# Fitting a nanobody to the molybdopterin synthase sulfur carrier subunit

How does a binder cover greasy aromatic side chains while satisfying the charges and backbone groups right beside them? The rings favor burial, but polar groups pay for losing water unless they find a new partner. That was the problem posed by this site on the molybdopterin synthase sulfur carrier subunit from Lactobacillaceae.

Here is the target: MELTIKLFAMLAEQIGPTVTVTVSTPATAAMVKPALSQRTPALKAVINNARIAVNQEFIADDRQVLQSTDEIALIPPVSGG

And here is the starting nanobody: EVQLVESGGRLVRTGGSLRLSCAASGSTSSIAFMGWFRQAPGKEREVVALISLRNGRTWHADFVKGRFTISRDNAKNTVYLQMNSLKPEDTAVYYCAAILKDSPYFYWGQGTQVTVSS

Predicted starting complex, target first:
């Protein structure tokens, strides 16, 4: 399953405003950060501290099942402006 | 185009309370999330609280949980940060932020200074 992730701030500058990752099914929110970190190991710390939102709602549980049509956002802690 | 205007920062004593306001104007329909960040001298700007403009759900950083509450006024596109039980460690410039649906950039206000004295 492919997931499309919207990226912001320094993640968008380093990777791009969107990125696609491939995960196993059923896809869960817990798979997002590891999949992105595998592609961009230098950004692992920033990715791990980012907040995940699905369809403009913050996730409450990493076990939340994702669909390929979900709008996934990764909101980093911002340093500086 | 989105503009953010913060207000409410001032000097307060330890244990005091303060309410910050942030008014959004311009293309506000494009905003997905609003929130508060803070920056103490010599430190990085850090997230304090976020609110979804879709459904009003909130998230708070652990270091403020139980003391700070983000909220919004649906009619005015205004978000608030209620700050209770203030500590000297809360001293910082507090920035309102907007996160848009279709842009990777955070949009910032000018910041409002909060100073907590012993």
């Amino acid at each position: 399953m492919e997931l499309t992730i919207k990226l912001f701030a320094m993640l968008a500058e380093q990777i791009g405003p969107t990125v696609t990752v491939t995960v196993s099914t059923p896809a869960t929110a817990a798979m997002v950060k590891p999949a992105l970190s595998q592609r961009t190991p230098a950004l692992k710390a920033v990715i791990n501290n980012a907040r995940i939102a699905v369809n403009q709602e913050f996730i409450a549980d990493d076990r939340q099942v994702l669909q390929s049509t979900d709008e996934i956002a990764l909101i980093p802690p911002v340093s500086g402006g | 185009e989105v503009q953010l205007v913060e207000s409410g920062g001032r000097l307060v004593r330890t244990g005091g309370s303060l309410r910050l306001s942030c008014a959004a104007s311009g293309s506000t329909s494009s905003i997905a999330f609003m929130g508060w960040f803070r920056q103490a001298p010599g430190k990085e700007r850090e997230v304090v609280a976020l609110i979804s403009l879709r459904n009003g759900r909130t998230w708070h950083a652990d270091f403020v949980k139980g003391r700070f509450t983000i909220s919004r006024d649906n009619a005015k596109n205004t978000v608030y940060l209620q700050m209770n039980s203030l500590k000297p460690e809360d001293t910082a410039v507090y920035y309102c932020a907007a996160i848009l649906k279709d842009s990777p950039y955070f949009y910032w206000g000018q910041g409002t200074q909060v100073t907590v004295s012993s």

Residues are numbered sequentially along each chain, without an antibody scheme. Every structure and binding effect described here was computed, and none was measured.

In the starting model, the binder's CDR1 loop laid F33 against target A53, Q56, F58 and I75. CDR2 made polar contacts with target N55, Q56 and E57. CDR3 covered target F8 and hydrogen-bonded to target K6 and A9, while the framework met target V78 and S79. This design was the first lead, and each mutant was built from and compared with the current lead.

## L100M+P104M

The mutant L100M+P104M scored far below the starting design. Binder P104 had made a backbone hydrogen bond with target A9 and rested against A12 and P17, whereas binder L100 only grazed target F8. With two methionines, the nanobody could not be placed reliably. Losing proline's rigidity may have loosened CDR3, but the two mutations were not separated.

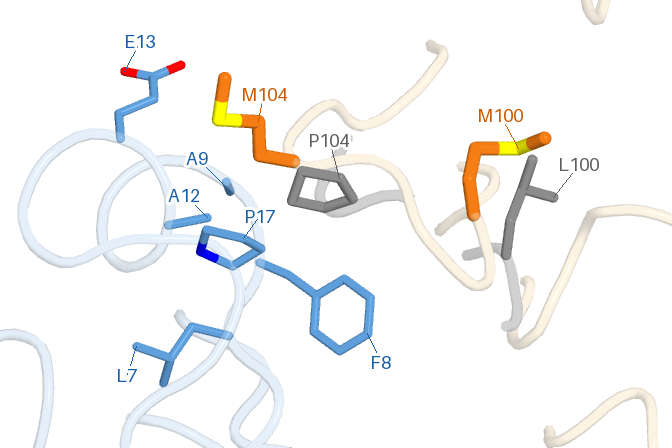
P104M and L100M near target F8, A9, A12 and P17, with old side chains gray, new ones orange and target residues blue. Each close-up shows one of several predicted models, with close polar atoms joined by dashes; some don't hold up in repeat predictions, and the text doesn't count them.

## L53V+K101H

With L53V+K101H, computed binding went up, and this mutant became the current lead. Neither residue at binder position 53 kept a steady contact, and H101 repeated the lysine's backbone hydrogen bond to target K6 and packing on Q56. Elsewhere, binder S52 gained target F58 and binder R54 gained target E57, while binder W59 left target F58. The contacts at the mutated positions did not explain the gain.

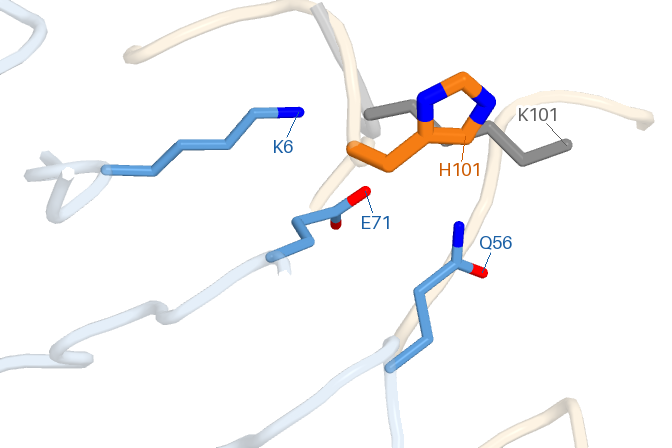
K101H beside target K6, Q56 and E71.

## L50I+S103L

L50I+S103L brought a large predicted loss. Binder L50 had leaned on target F58, and binder S103 had only brushed target F8. The mutant gave no trustworthy complex to inspect. Isoleucine branches closer to the backbone than leucine and might have fitted poorly, although the new leucine in CDR3 could equally have been responsible.

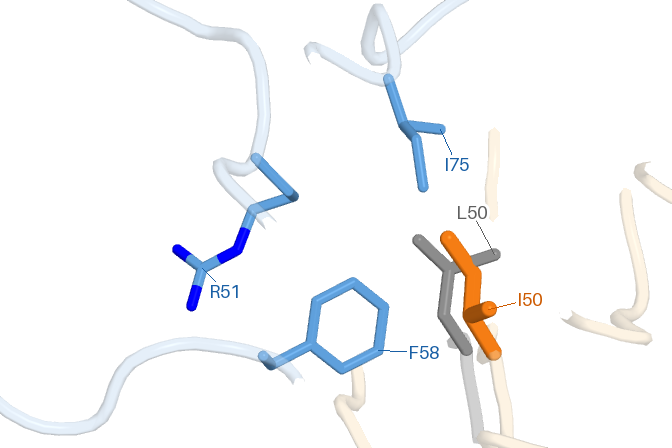
L50I among target R51, F58 and I75.

## L50Y+P104S

The pair L50Y+P104S was predicted to be harmful. Binder Y50 kept target F58 and reached I75, while binder S104 kept the bond to target A9 and added one to the L7 backbone. However, the binder lost contacts elsewhere, with target E57, F58 and S79. The local additions may have come at the expense of the wider fit.

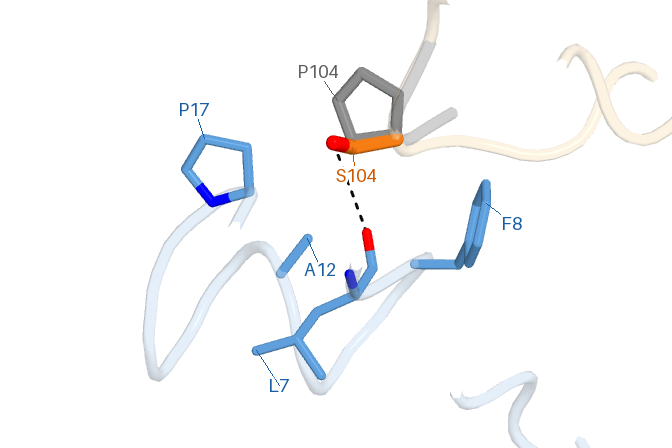
P104S near target L7, F8, A12 and P17.

## N55G+L100D

N55G+L100D scored above the current lead, and both mutations were carried forward. Binder N55 had hydrogen-bonded to target E57, and glycine now did so through its backbone. Binder S52 switched its hydrogen bond from the target Q56 backbone to E57, and binder R57 and L50 gained packing on target E57 and R51, respectively. Binder D100, like the leucine, hardly met target F8.

Glycine may have let CDR2 settle around the carboxylate, and aspartate may have suited a largely unengaged position. Neither could be credited alone.

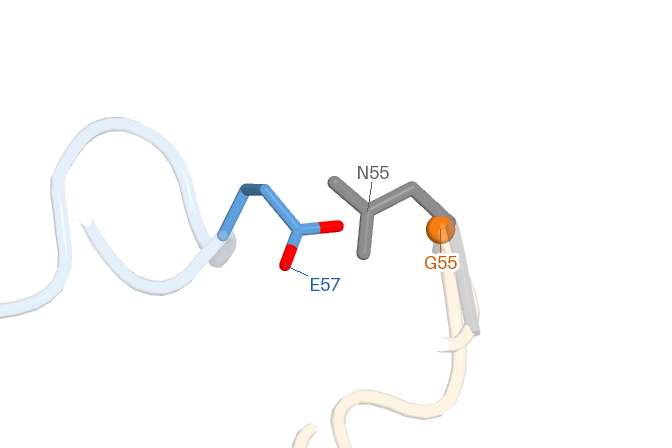
N55G next to target E57.

## F33L+R57H

Computed binding fell steeply with F33L+R57H. Binder F33 had spanned target A53, Q56, F58 and I75, and binder R57 had lain along target E57 and F58, bonding to the latter's backbone. No reliable arrangement emerged for the mutant. Both replacements were shorter, so lost reach was a plausible cause at either position.

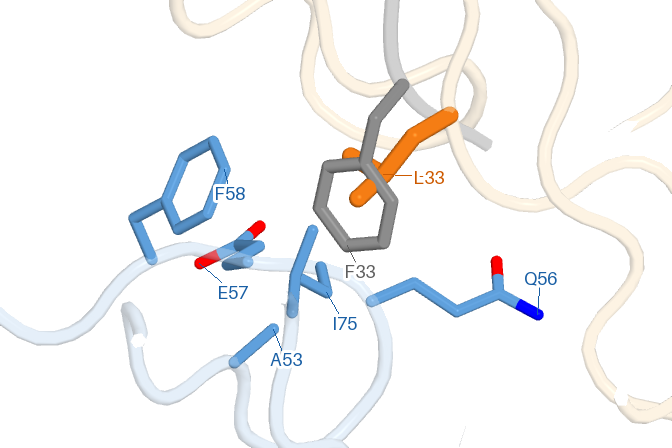
F33L facing target A53, Q56, F58 and I75.

## H101V+P104V

H101V+P104V gave a predicted loss. Binder V101 preserved the backbone bond to target K6 and touched F8 and E71, but gave up histidine's hydrogen bond to E71 and its contact with Q56. Binder V104 met target K6, F8 and P17 but lost the backbone bond with A9. The new nonpolar contacts apparently did not repay what was lost.

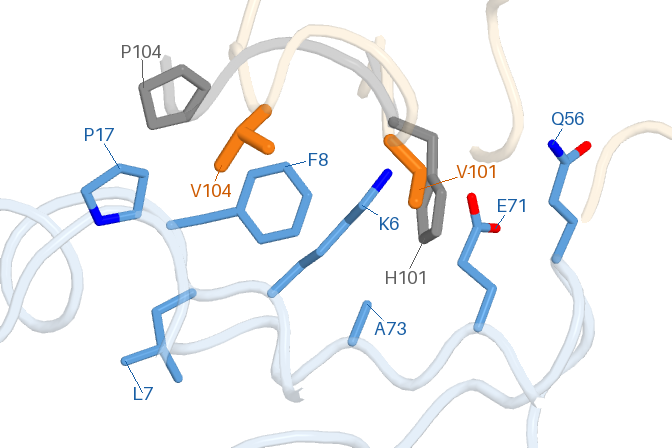
H101V and P104V with target K6, F8, P17, Q56 and E71.

## F33H+P104R

The mutant F33H+P104R scored far below the current lead. Binder H33 no longer reached target A53 and set a more polar ring against F58 and I75. Binder R104 exchanged the bond with target A9 for one to the P17 backbone, and brought its positive charge close to target K6. Either the polar ring or the repulsion could have been costly.

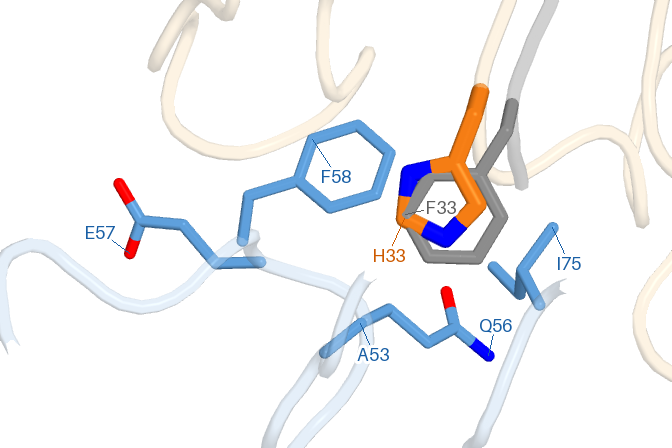
F33H against target A53, Q56, F58 and I75.

## S52D+G55A

S52D+G55A was predicted to be very harmful. Binder S52 and G55 had both hydrogen-bonded to target E57, and the mutant's placement was too uncertain to read. Aspartate would probably have put one negative charge against another, while alanine may have restricted the turn of the loop.

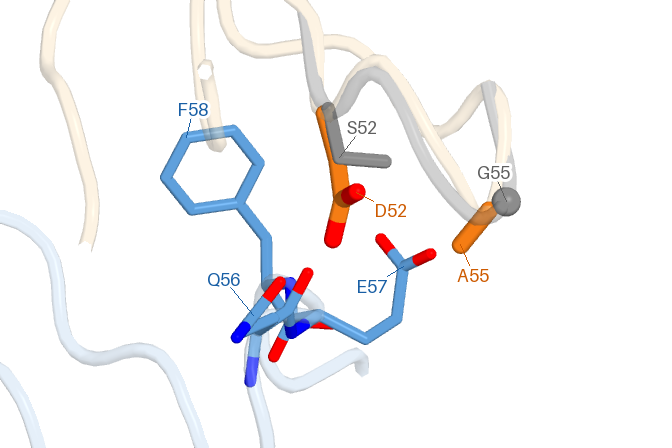
S52D and G55A, laid onto the earlier design's pose, near target Q56, E57 and F58.

## G55K+H101W

G55K+H101W left computed binding about the same, so the current lead stayed. Binder K55 packed against target E57 in place of glycine's backbone bond. Binder W101 kept the hydrogen bonds to target K6 and E71 and spread onto A53 and A73, while binder L50 and S52 each lost a contact. There was room for a larger ring, though gains and losses may have cancelled.

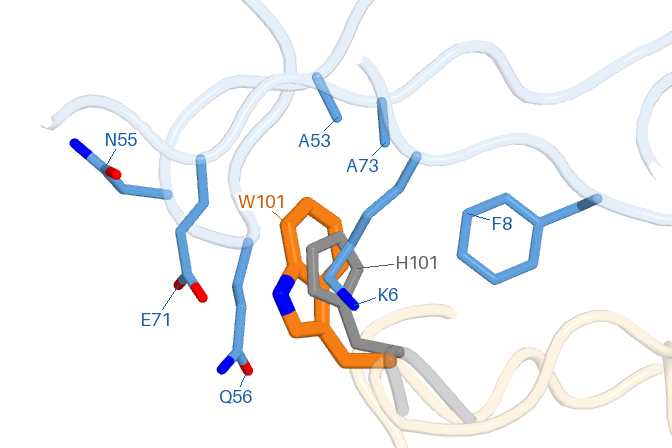
H101W among target K6, A53, Q56, E71 and A73.

## S52K+R57Q

A large predicted loss followed S52K+R57Q. Binder S52 and R57 had both engaged target E57 and F58, and without them no dependable complex was found. Lysine might seem a natural partner for glutamate, but it may have been too long for the space serine occupied. Glutamine also removed arginine's charge and some of its reach.

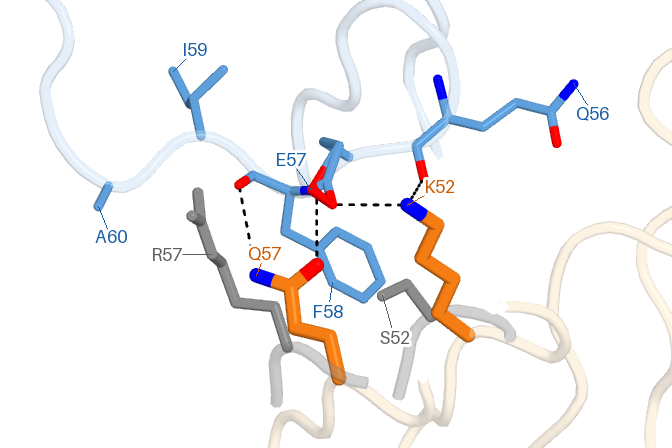
S52K and R57Q along target Q56, E57, F58, I59 and A60.

## D100V+P104L

With D100V+P104L, computed binding went down. Binder position 100 still only skimmed target F8, and binder L104 retained the backbone bond with target A9 while adding contact with P17. These contacts did not account for the decline, which might instead have reflected the loop's shape or solvation.

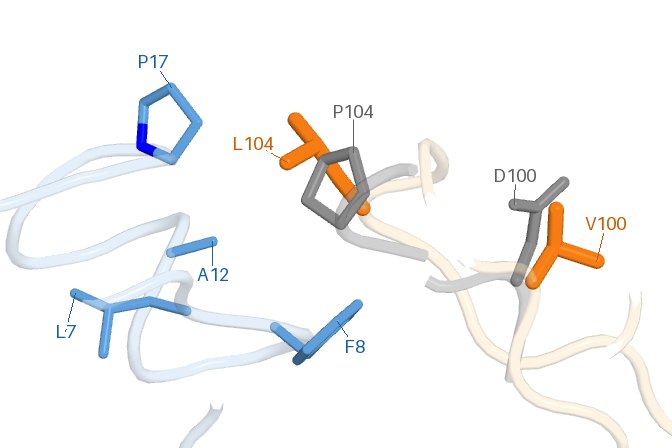
P104L and D100V near target L7, F8, A12 and P17.

## I99V+P104L

I99V+P104L scored far below the current lead. Binder I99 had bridged target F8 and I75, but valine, one carbon smaller, reached only F8. Binder L104 kept its bond with target A9 and touched K6, F8 and P17, while binder V47 lost its backbone bond with target P77. Because the preceding mutant shared P104L and suffered less, the comparison suggested that isoleucine's reach mattered.

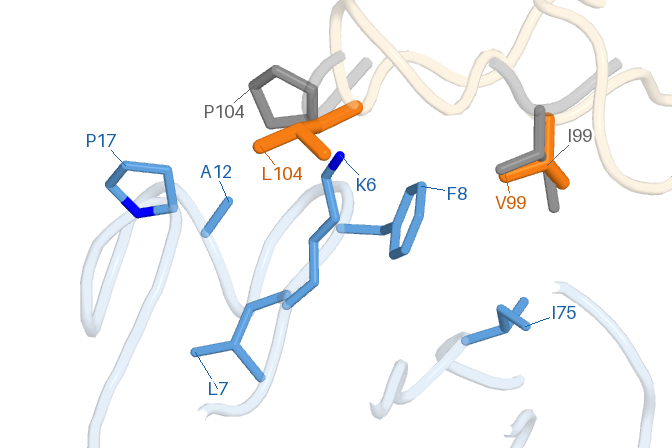
P104L and I99V with target K6, F8, P17 and I75.

## A32K+G56L

The combination A32K+G56L was predicted to be harmful. Binder K32 rested on target Q56 as alanine had, and binder position 56 remained at the fringe of target E57. Binder H101, however, lost its contact with target Q56. Lysine may have crowded that spot, or leucine may have strained CDR2.

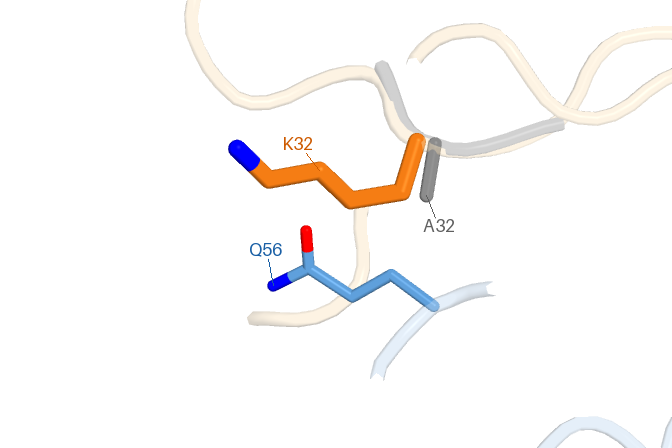
A32K beside target Q56.

## L50W+S52G

L50W+S52G lowered computed binding. Binder W50 kept target F58 but traded R51 for I75. Binder G52 lacked serine's hydrogen bond to target E57, and the bonds from binder G55 to target E57 and binder V47 to target P77 also disappeared. The extra aromatic surface seemed a poor exchange for that polar network.

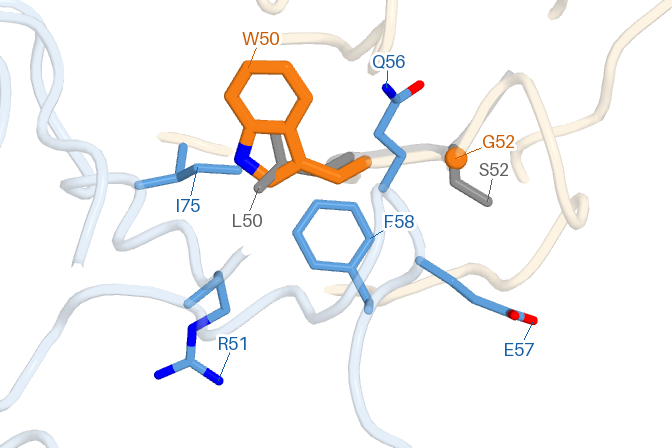
L50W and S52G near target R51, E57, F58 and I75.

## R57K+H101K

R57K+H101K was predicted to be harmless, scoring about level with the current lead, and was not kept. Binder K57 still touched target E57 but let go of F58. Binder K101 retained only its backbone bond to target K6, and binder R45 gained a backbone bond with target S79. The lost side-chain contacts appeared dispensable, or were offset.

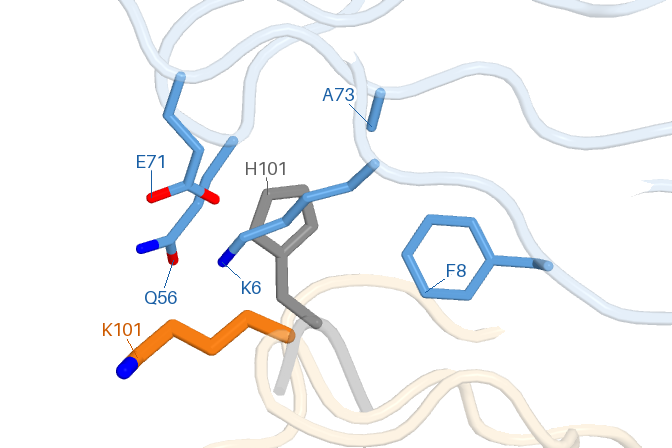
H101K near target K6, Q56 and E71.

## F33M+S103D

Computed binding dropped sharply with F33M+S103D. Binder M33 held target A53, F58 and I75 but lost Q56, and binder L50 and S52 came away from target R51 and F58, respectively. Binder D103, like serine, scarcely reached target F8. A flexible methionine may have supported the neighboring contacts less well than a flat ring.

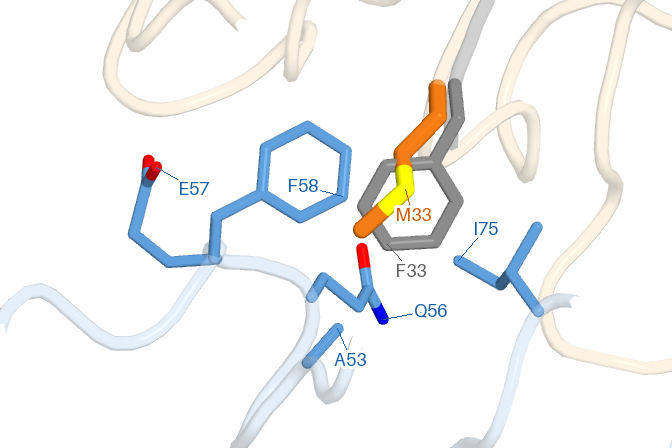
F33M facing target A53, Q56, F58 and I75.

## S30G+S103D

S30G+S103D produced a predicted gain and became the current lead. Binder position 30 had no lasting target contact before or after, and position 103 still only grazed target F8, so direct contacts offered no explanation. Since S103D was accommodated here, F33M was the likelier cause of the preceding loss.

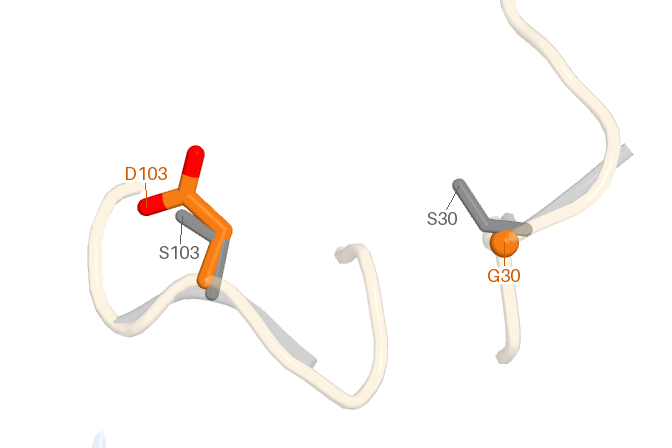
S103D and S30G, with no target residue close enough to be drawn.

## S30G+L53V+N55G+L100D+K101H+S103D

That last lead was the best design overall and scored far above the start, with a predicted interface of moderate confidence.

Its sequence was: EVQLVESGGRLVRTGGSLRLSCAASGSTSGIAFMGWFRQAPGKEREVVALISVRGGRTWHADFVKGRFTISRDNAKNTVYLQMNSLKPEDTAVYYCAAIDHDDPYFYWGQGTQVTVSS

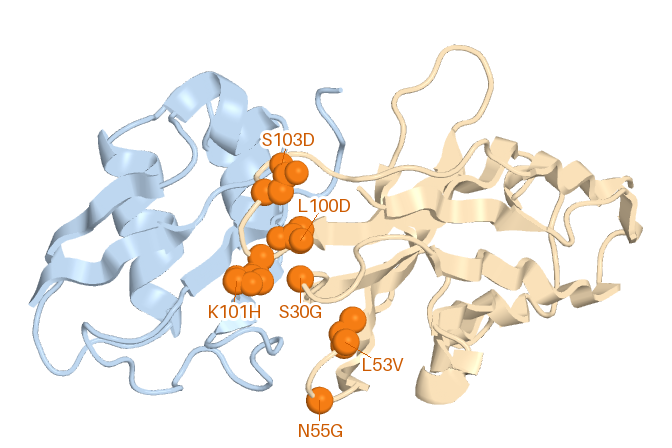
The whole final complex, with the target pale blue, the binder pale orange and side chains that differ from the start as orange spheres.

So what did this target want? The predictions favored a hydrophobic center, with phenylalanine at binder position 33 over target F58 and I75, isoleucine at 99 between target F8 and I75, and leucine at 50 against target F58. Binder F106 also covered target F8, although it was never varied.

Around target E57, they favored small hydrogen-bonding residues, binder S52 and G55, with a long positive side chain at binder position 57. In CDR3, position 101 bonded to target K6 through its backbone and accommodated histidine, lysine or tryptophan, and binder D102 formed a salt bridge with target K6 in the final model. Proline was favored at binder position 104, opposite target A9: every mutant that replaced it scored lower, though each carried a second mutation. Aspartate was accommodated at the binder's peripheral positions 100 and 103.

With the same caution about paired mutations, the predictions argued against replacing the binder's F33 or L50, shortening I99, or giving position 52 a charge or removing its hydroxyl. They favored keeping the hydrophobic center intact and adjusting the loop residues around it.